# Interface review of a nanobody against a cod CARD protein

The starting design was a nanobody (VHH) that rested its CDR3 loop against a CARD domain-containing protein from Atlantic cod, Gadus morhua. All structures and binding effects here came from prediction rather than laboratory tests.

Target: LADLELRRVRCEFVKTVKISVIRGLLDDLLEQKVFSTEDKDSVMENERSRKDRARCLIDMVIGKGEKASRIMIASMKKKYYDLCSTLGLISSPAGVGELLP

Starting design: QVQLQESGGGLVQAGGSLRLSCAASGRTFRLYYMGWFRQAPGKEREFVATIDLRGGSTYYTDSVKGRFTISRDNAKNTVYLQMNSLKPDDTAVYYCAAADFYDDDPSDELVYDYWGQGTQVTVSS

Backbone model:
């Protein structure tokens, strides 16, 4: 399950995620309506360090449940391959042009 | 999206001085927090110094305090690291780095998204 996957990778996510990726994920989660503007502001404005922002982001998504967690993982796989590789979130497309929903 | 290029490295005797420069091109330099990091052979890269957008606040790792000075010239899109009283332990590749967002921990290299290629500093005894 997606929220269990996020719990599994939480420590490594906090350790390794770049600030630009945190901002990009927040934008994606806002666009997908997983986060409100207030949620995004809480991560960026109420937390003062990269690691605390990473903790706030991933814990908030986990707390929102399976659907929110699935959306975050999909966003990471689509846009942040190096991070997914580091986290052990395996992405192995069968081939170019055969990617389907 | 800023490109950074360090210069000014070289070989120097212990007790000597060097000034490193980092020229920035691309987007507006004055919008970036700038830092210097270094990596000695066989060691992990470590924080050296950081400077805010206008040069008013600086922060240094303990081992270089009083010997190194970070400064910036926003008109020339350049950040400098003046290194005095150099020691063999200062031998490393020195990297210029840029961040476009504030962070309470300027030593956290994952805050910096833009990096130069590095310049070698070698301090002989």
């Amino acid at each position: 399950l997606a929220d269990l996957e996020l719990r599994r990778v939480r420590c490594e996510f906090v350790k390794t995620v770049k600030i630009s990726v945190i901002r990009g994920l927040l934008d994606d989660l806002l666009e997908q309506k997983v986060f409100s503007t207030e949620d995004k502001d809480s991560v960026m404005e109420n937390e003062r360090s990269r690691k605390d922002r990473a903790r706030c982001l991933i814990d908030m998504v986990i707390g929102k449940g399976e659907k929110a967690s699935r959306i975050m993982i999909a966003s990471m796989k689509k846009k942040y391959y190096d991070l997914c590789s580091t986290l052990g979130l395996i992405s192995s497309p069968a081939g170019v042009g055969e990617l389907l929903p | 999206q800023v490109q950074l290029q360090e210069s000014g490295g070289g070989l120097v005797q212990a007790g000597g001085s060097l000034r490193l420069s980092c020229a920035a091109s691309g987007r507006t330099f004055r919008l970036y927090y700038m830092g210097w990091f270094r990596q000695a052979p066989g060691k992990e890269r470590e924080f050296v110094a950081t400077i805010d957008l206008r040069g008013g606040s600086t922060y240094y790792t303990d081992s270089v305090k009083g010997r190194f000075t970070i400064s910036r010239d926003n008109a020339k899109n350049t950040v400098y690291l003046q290194m005095n009283s150099l020691k063999p332990d200062d031998t490393a590749v020195y990297y210029c780095a840029a961040a476009d967002f504030y962070d309470d921990d300027p030593s956290d290299e994952l805050v910096y998204d833009y990096w130069g290629q590095g310049t070698q500093v070698t301090v002989s005894s």

Residues are numbered sequentially along each chain, without an antibody numbering scheme. The loop was acidic and the site basic: binder Asp100, Asp104 and Asp108 formed salt bridges with target Arg23, Arg48 and Arg50, respectively. Binder Phe101, Leu110 and Val111 supplied nonpolar packing, while Asp103 and Asp113 added hydrogen bonds. Every edit below was to the binder, in CDR3 unless noted.

## Tyr102→Met

Tyr102 only grazed target Arg48 and Arg53. The binder bearing methionine was predicted to stick about as well as the starting design, which remained the working design. Met102 found no lasting contact. Binder Phe101 gained packing on target Ile19 while Val111 lost it on Arg50, perhaps an even trade.

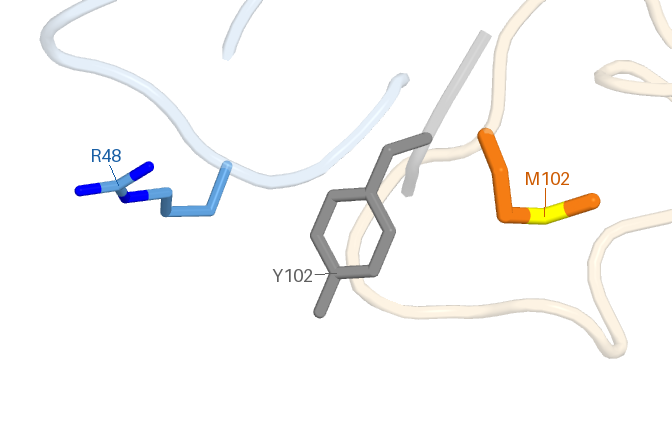
Tyr102→Met near target Arg48, with the old side chain gray, the new one orange and target residues blue. Throughout, dashed lines are the polar contacts of just the one model drawn; the description keeps to bonds found in a majority of the models.

## Phe101→Leu + Asp104→Ile + Leu110→Ile

Phe101 lay against target Arg23 and Met44, and Asp104 paired with Arg48. Leu110 touched target Thr16, Lys18 and Arg50, with a backbone hydrogen bond to Ile19. Predicted binding was greatly diminished. No reliable pose emerged, and no single edit could be blamed.

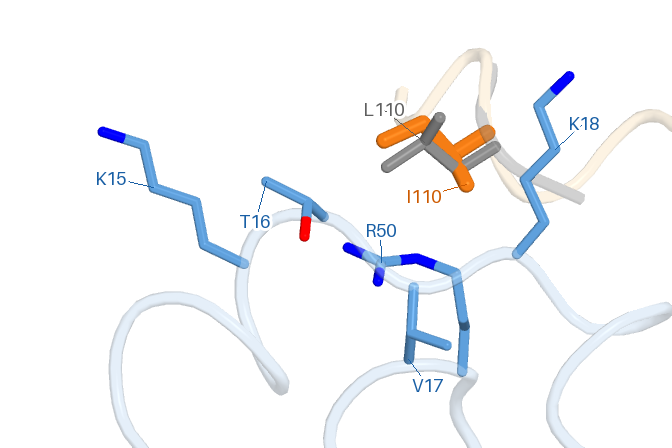
Leu110→Ile among target Thr16, Lys18 and Arg50.

## Phe101→Ile

This candidate changed only the ring resting on target Arg23 and Met44. It showed a large gain in predicted affinity and became the working design. Ile101 packed on target Ile19 and Arg53 instead. A compact, branched side chain probably fitted better between that isoleucine and the arginine's hydrocarbon stem.

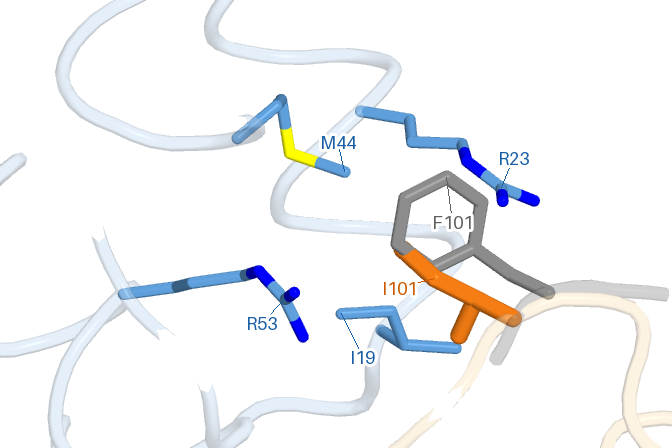
Phe101→Ile with target Ile19, Arg23, Met44 and Arg53.

## Ile101→Thr + Val111→Trp + Asp113→Ser

Ile101 sat against target Ile19 and Arg53, Val111 against Arg50, and Asp113 against Ser20. The edits sharply loosened modelled binding and left no dependable pose. Added polarity at 101, bulk at 111 or lost charge at 113 could each have contributed.

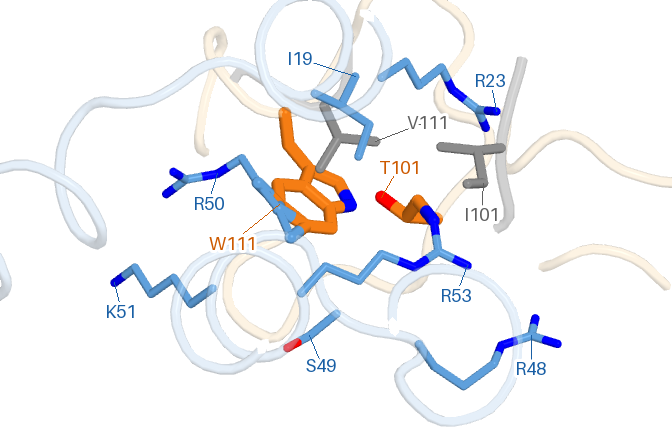
Ile101→Thr + Val111→Trp near target Ile19, Arg50 and Arg53.

## Arg30→Ser

Arg30, in CDR1, had no persistent target contact. The serine version was expected to stick as well as the working design and was not kept. Ser30 also stayed clear of the target, which probably explained the indifference.

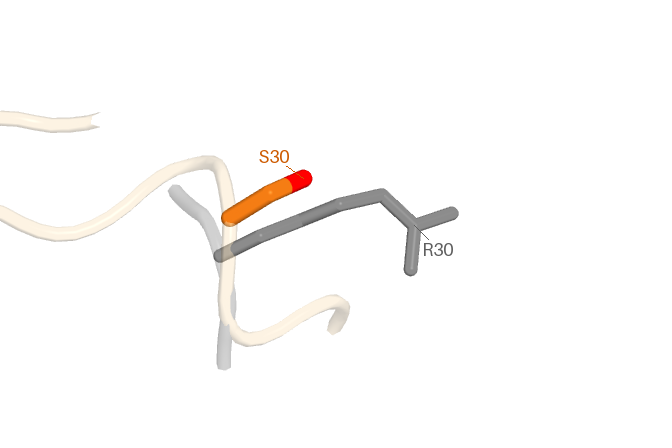
Arg30→Ser, with no target residue close enough to draw.

## Asp113→Trp

Asp113 packed against target Ser20. Tryptophan greatly diminished computed binding, and the binder had no well-defined placement. A large neutral ring presumably suited this polar spot, near target Arg23, much less than a small acid did.

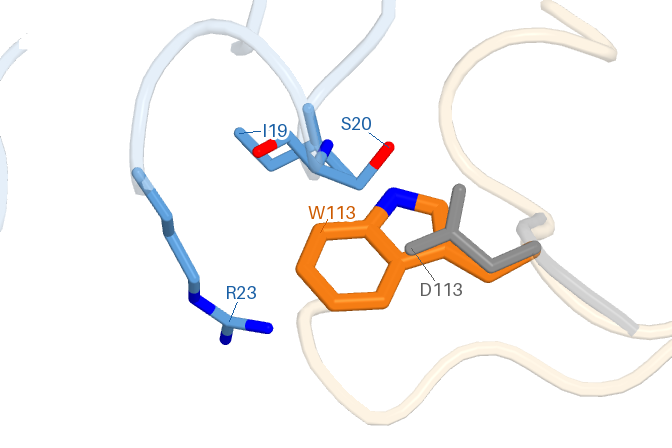
Asp113→Trp laid onto the earlier pose, beside target Ile19, Ser20 and Arg23.

## Asp108→Trp

Asp108 packed on target Arg50 and formed a salt bridge with it. The candidate showed a large loss in predicted affinity and could not be placed with certainty. Tryptophan can stack on arginine but cannot balance its charge, so the lost pairing, the added bulk or both were likely responsible.

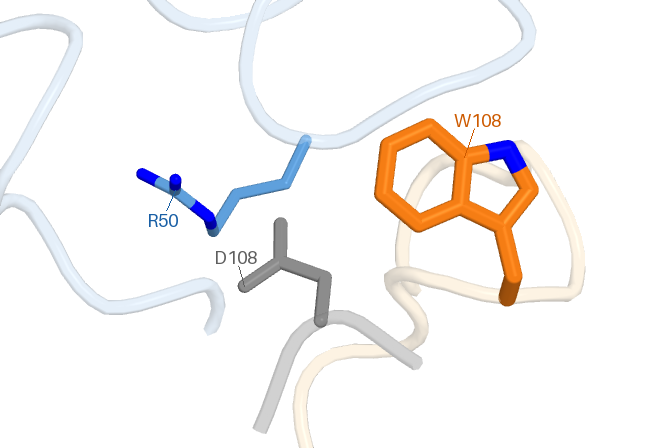
Asp108→Trp laid onto the earlier pose, beside target Arg50.

## Asp104→Gln

Asp104 held target Arg48 through packing, a salt bridge and a backbone-to-backbone hydrogen bond. Glutamine preserved modelled binding but was not adopted. It gave up the salt bridge, kept the other contacts and added packing on target Ser49, suggesting that charge was dispensable here.

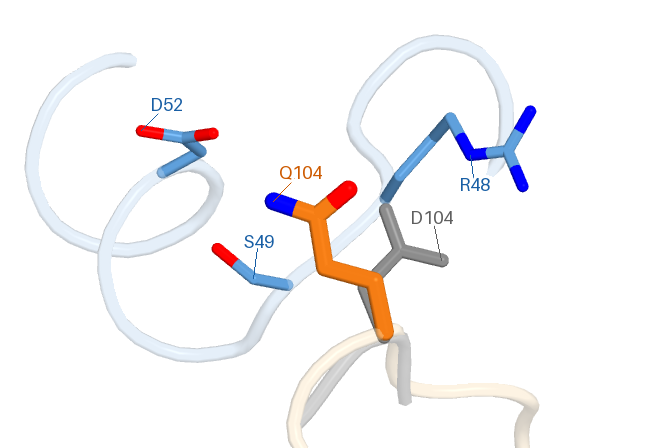
Asp104→Gln with target Arg48 and Ser49.

## Asp52→Asn + Tyr102→Arg + Val111→Ile

Binder Asp52, in CDR2, made no regular target contact. Tyr102 now packed on and hydrogen-bonded to target Arg48, with its backbone bonded to Arg53, and Val111 touched Arg50. The candidate was predicted to stick better and became the working design.

Asn52 remained off the interface, and Ile111 still packed on target Arg50. Arg102 kept the backbone bond but brought a positive charge close to target Arg48. These contacts did not explain the gain, and no edit could be credited alone.

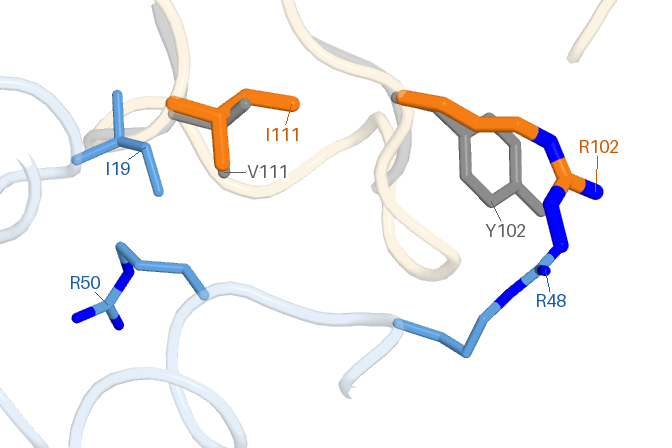
Tyr102→Arg + Val111→Ile with target Ile19, Arg48 and Arg50.

## Asp103→Glu + Asp104→Gly + Ile111→Arg

Asp103 touched target Ser49, hydrogen-bonded to the Arg50 backbone and now formed a salt bridge with Arg53. Asp104 held target Arg48, and Ile111 lay on Arg50. Predicted binding was severely diminished, with no credible pose. A longer acid, a more flexible backbone and repulsion from target Arg50 were all possible causes.

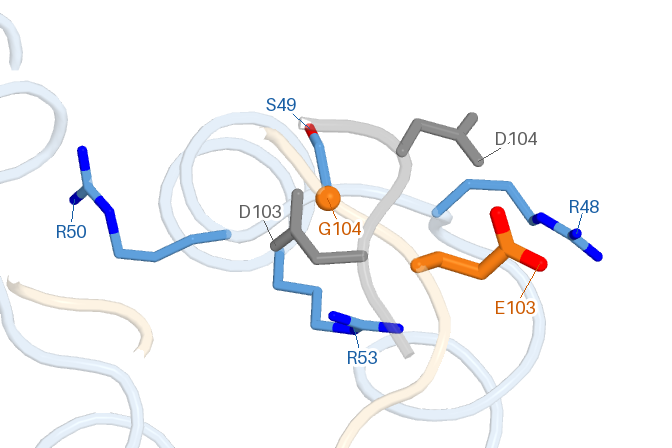
Asp103→Glu + Asp104→Gly laid onto the earlier pose, near target Arg48, Ser49, Arg50 and Arg53.

## Phe29→Ser

Phe29, in CDR1, had no sustained contact with the target. The candidate showed a gain in predicted affinity and became the working design. Ser29 made no lasting contact either, so the interface offered no explanation.

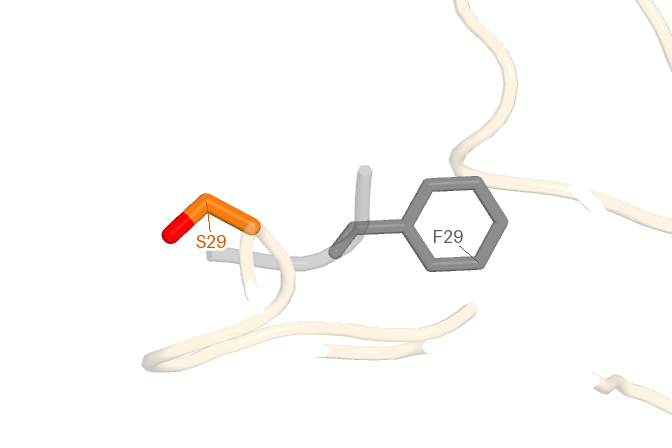
Phe29→Ser, with no target residue near enough to show.

## Ile101→Tyr

Ile101 still packed on target Ile19 and Arg53. Tyrosine loosened modelled binding. Like the original phenylalanine, it rested on target Met44, and binder Asp103 lost its salt bridge with Arg53. A ring apparently fitted isoleucine's niche poorly.

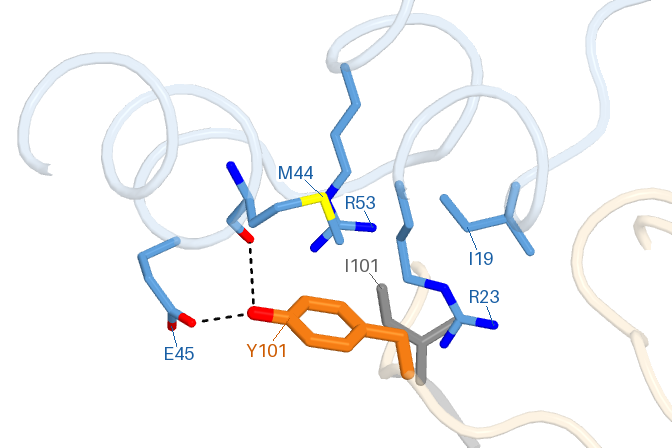
Ile101→Tyr with target Ile19, Met44 and Arg53.

## Ile101→Asp

Here an acid replaced the isoleucine lying against target Ile19 and Arg53. The binder was predicted to stick worse than the working design. Asp101 formed a salt bridge with target Arg23, but the packing disappeared, as did the bridge from binder Asp103 to Arg53. Even on this basic surface, nonpolar fit seemed worth more at 101 than another charge pair.

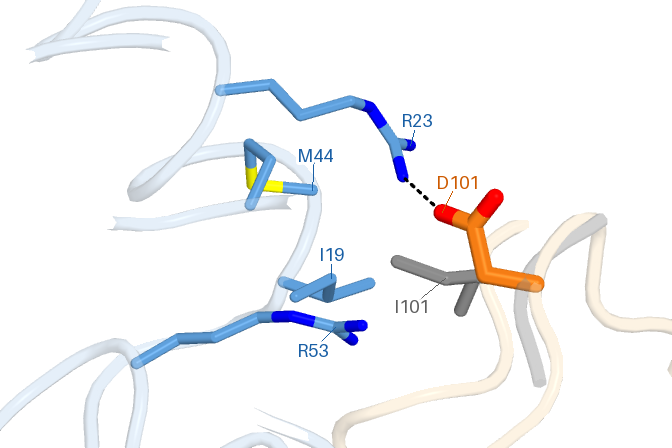
Ile101→Asp with target Ile19, Arg23 and Arg53.

## Asp103→Ser + Leu110→Phe + Ile111→Ser

Asp103 engaged target Ser49, Arg50 and Arg53, Leu110 spanned Thr16, Lys18, Ile19 and Arg50, and Ile111 touched Arg50. Computed binding was greatly diminished. Both serines merely brushed the target, and Phe110 lost Thr16 while keeping its other contacts. Binder Ile101 gained packing on target Met44, but the thinner contact elsewhere probably outweighed it.

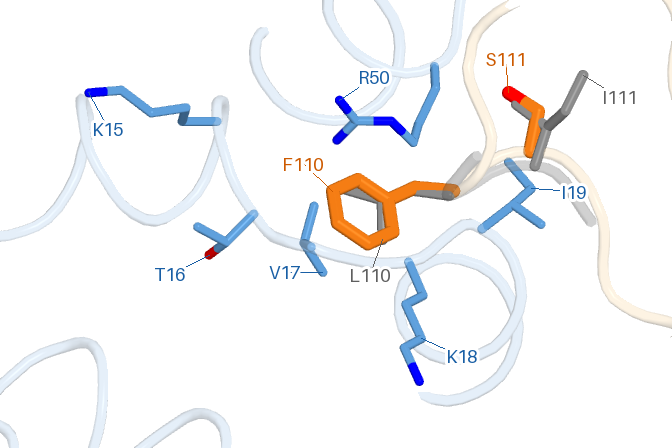
Leu110→Phe + Ile111→Ser near target Thr16, Lys18, Ile19 and Arg50.

## Arg102→Tyr

Arg102 sat close to the like charge of target Arg48. Restoring tyrosine gave parity in predicted affinity, and arginine was retained. Tyr102 packed on and hydrogen-bonded to target Arg48 and made a backbone bond to Arg53, while binder Asp103 lost its Arg53 salt bridge. These effects may have cancelled. The tie also suggested that Arg102 alone had not driven the earlier three-edit gain.

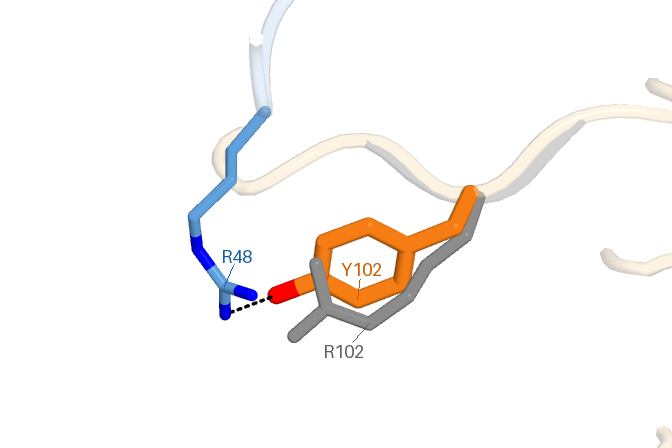
Arg102→Tyr beside target Arg48.

## Ile101→Val + Asp103→Trp + Asp108→Asn

Ile101 packed on target Ile19 and Arg53, Asp103 engaged Ser49, Arg50 and Arg53, and Asp108 paired with Arg50. The edits drastically loosened predicted binding, leaving no trustworthy pose. Removing two acids that faced arginines was a plausible cause, though it could not be separated from the changes in size.

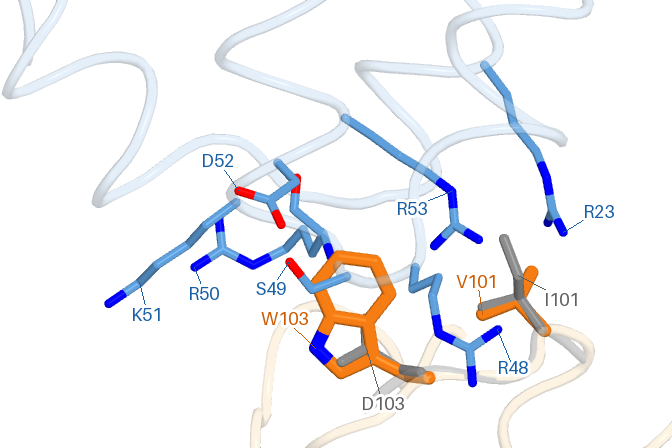
Ile101→Val + Asp103→Trp laid onto the earlier pose, near target Ser49, Arg50 and Arg53.

## Arg102→Trp + Asp104→Lys + Ile111→Val

Arg102 lay near target Arg48, Asp104 paired with it, and Ile111 packed on Arg50. The candidate was expected to stick worse than the working design. Trp102 packed on target Arg48 and made a backbone bond to Arg53. Lys104 kept its packing and backbone bond without the salt bridge, and Val111 only skimmed target Ile19 and Arg50. The reversed charge at 104 or reduced packing at 111 may have been responsible.

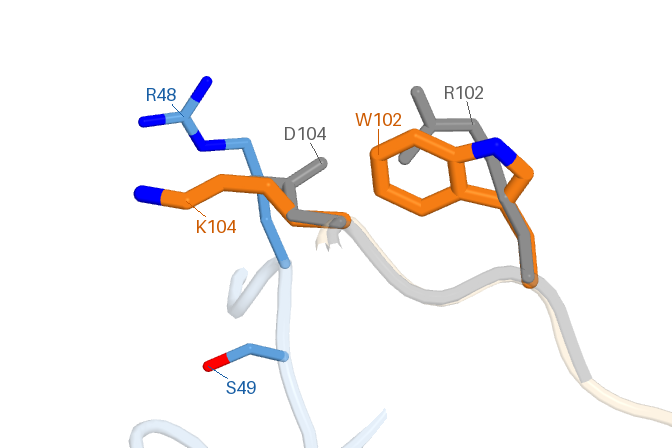
Arg102→Trp + Asp104→Lys with target Arg48 and Ser49.

## The final design and the target's preferences

The best design carried Phe29→Ser + Asp52→Asn + Phe101→Ile + Tyr102→Arg + Val111→Ile. It was predicted to bind far better than the start, with a confidently modelled interface.

Final design: QVQLQESGGGLVQAGGSLRLSCAASGRTSRLYYMGWFRQAPGKEREFVATINLRGGSTYYTDSVKGRFTISRDNAKNTVYLQMNSLKPDDTAVYYCAAADIRDDDPSDELIYDYWGQGTQVTVSS

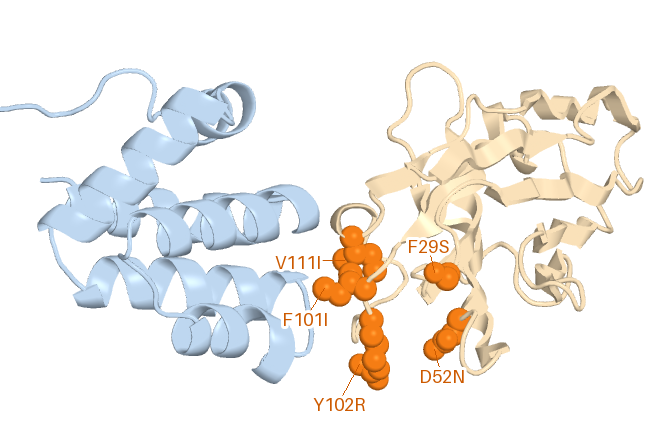
The final complex, with the target pale blue, the binder pale orange and side chains that differ from the start as orange spheres.

The predictions favored an acidic CDR3 with a few well-fitted aliphatic side chains. The clearest preference was isoleucine at binder position 101, against target Ile19 and Arg53, where it outperformed phenylalanine, tyrosine and aspartate. Binder Leu110 and Ile111 completed the packing on target Arg50, with Leu110 also reaching Thr16, Lys18 and the Ile19 backbone, though neither position was edited alone.

Among the binder's acids, Asp108 paired with target Arg50, Asp103 with Arg53, and Asp100 and Asp113 with Arg23. Asp100 was never varied, and Asp103 was changed only in combinations, all of which scored far worse. Position 102 tolerated tyrosine, methionine or arginine, and 104 accepted glutamine with its backbone bond to target Arg48 intact. Serine was favored at 29 for no visible reason. The predictions argued against rings or an acid at 101, tryptophan at 108 or 113, and replacing several contact residues at once.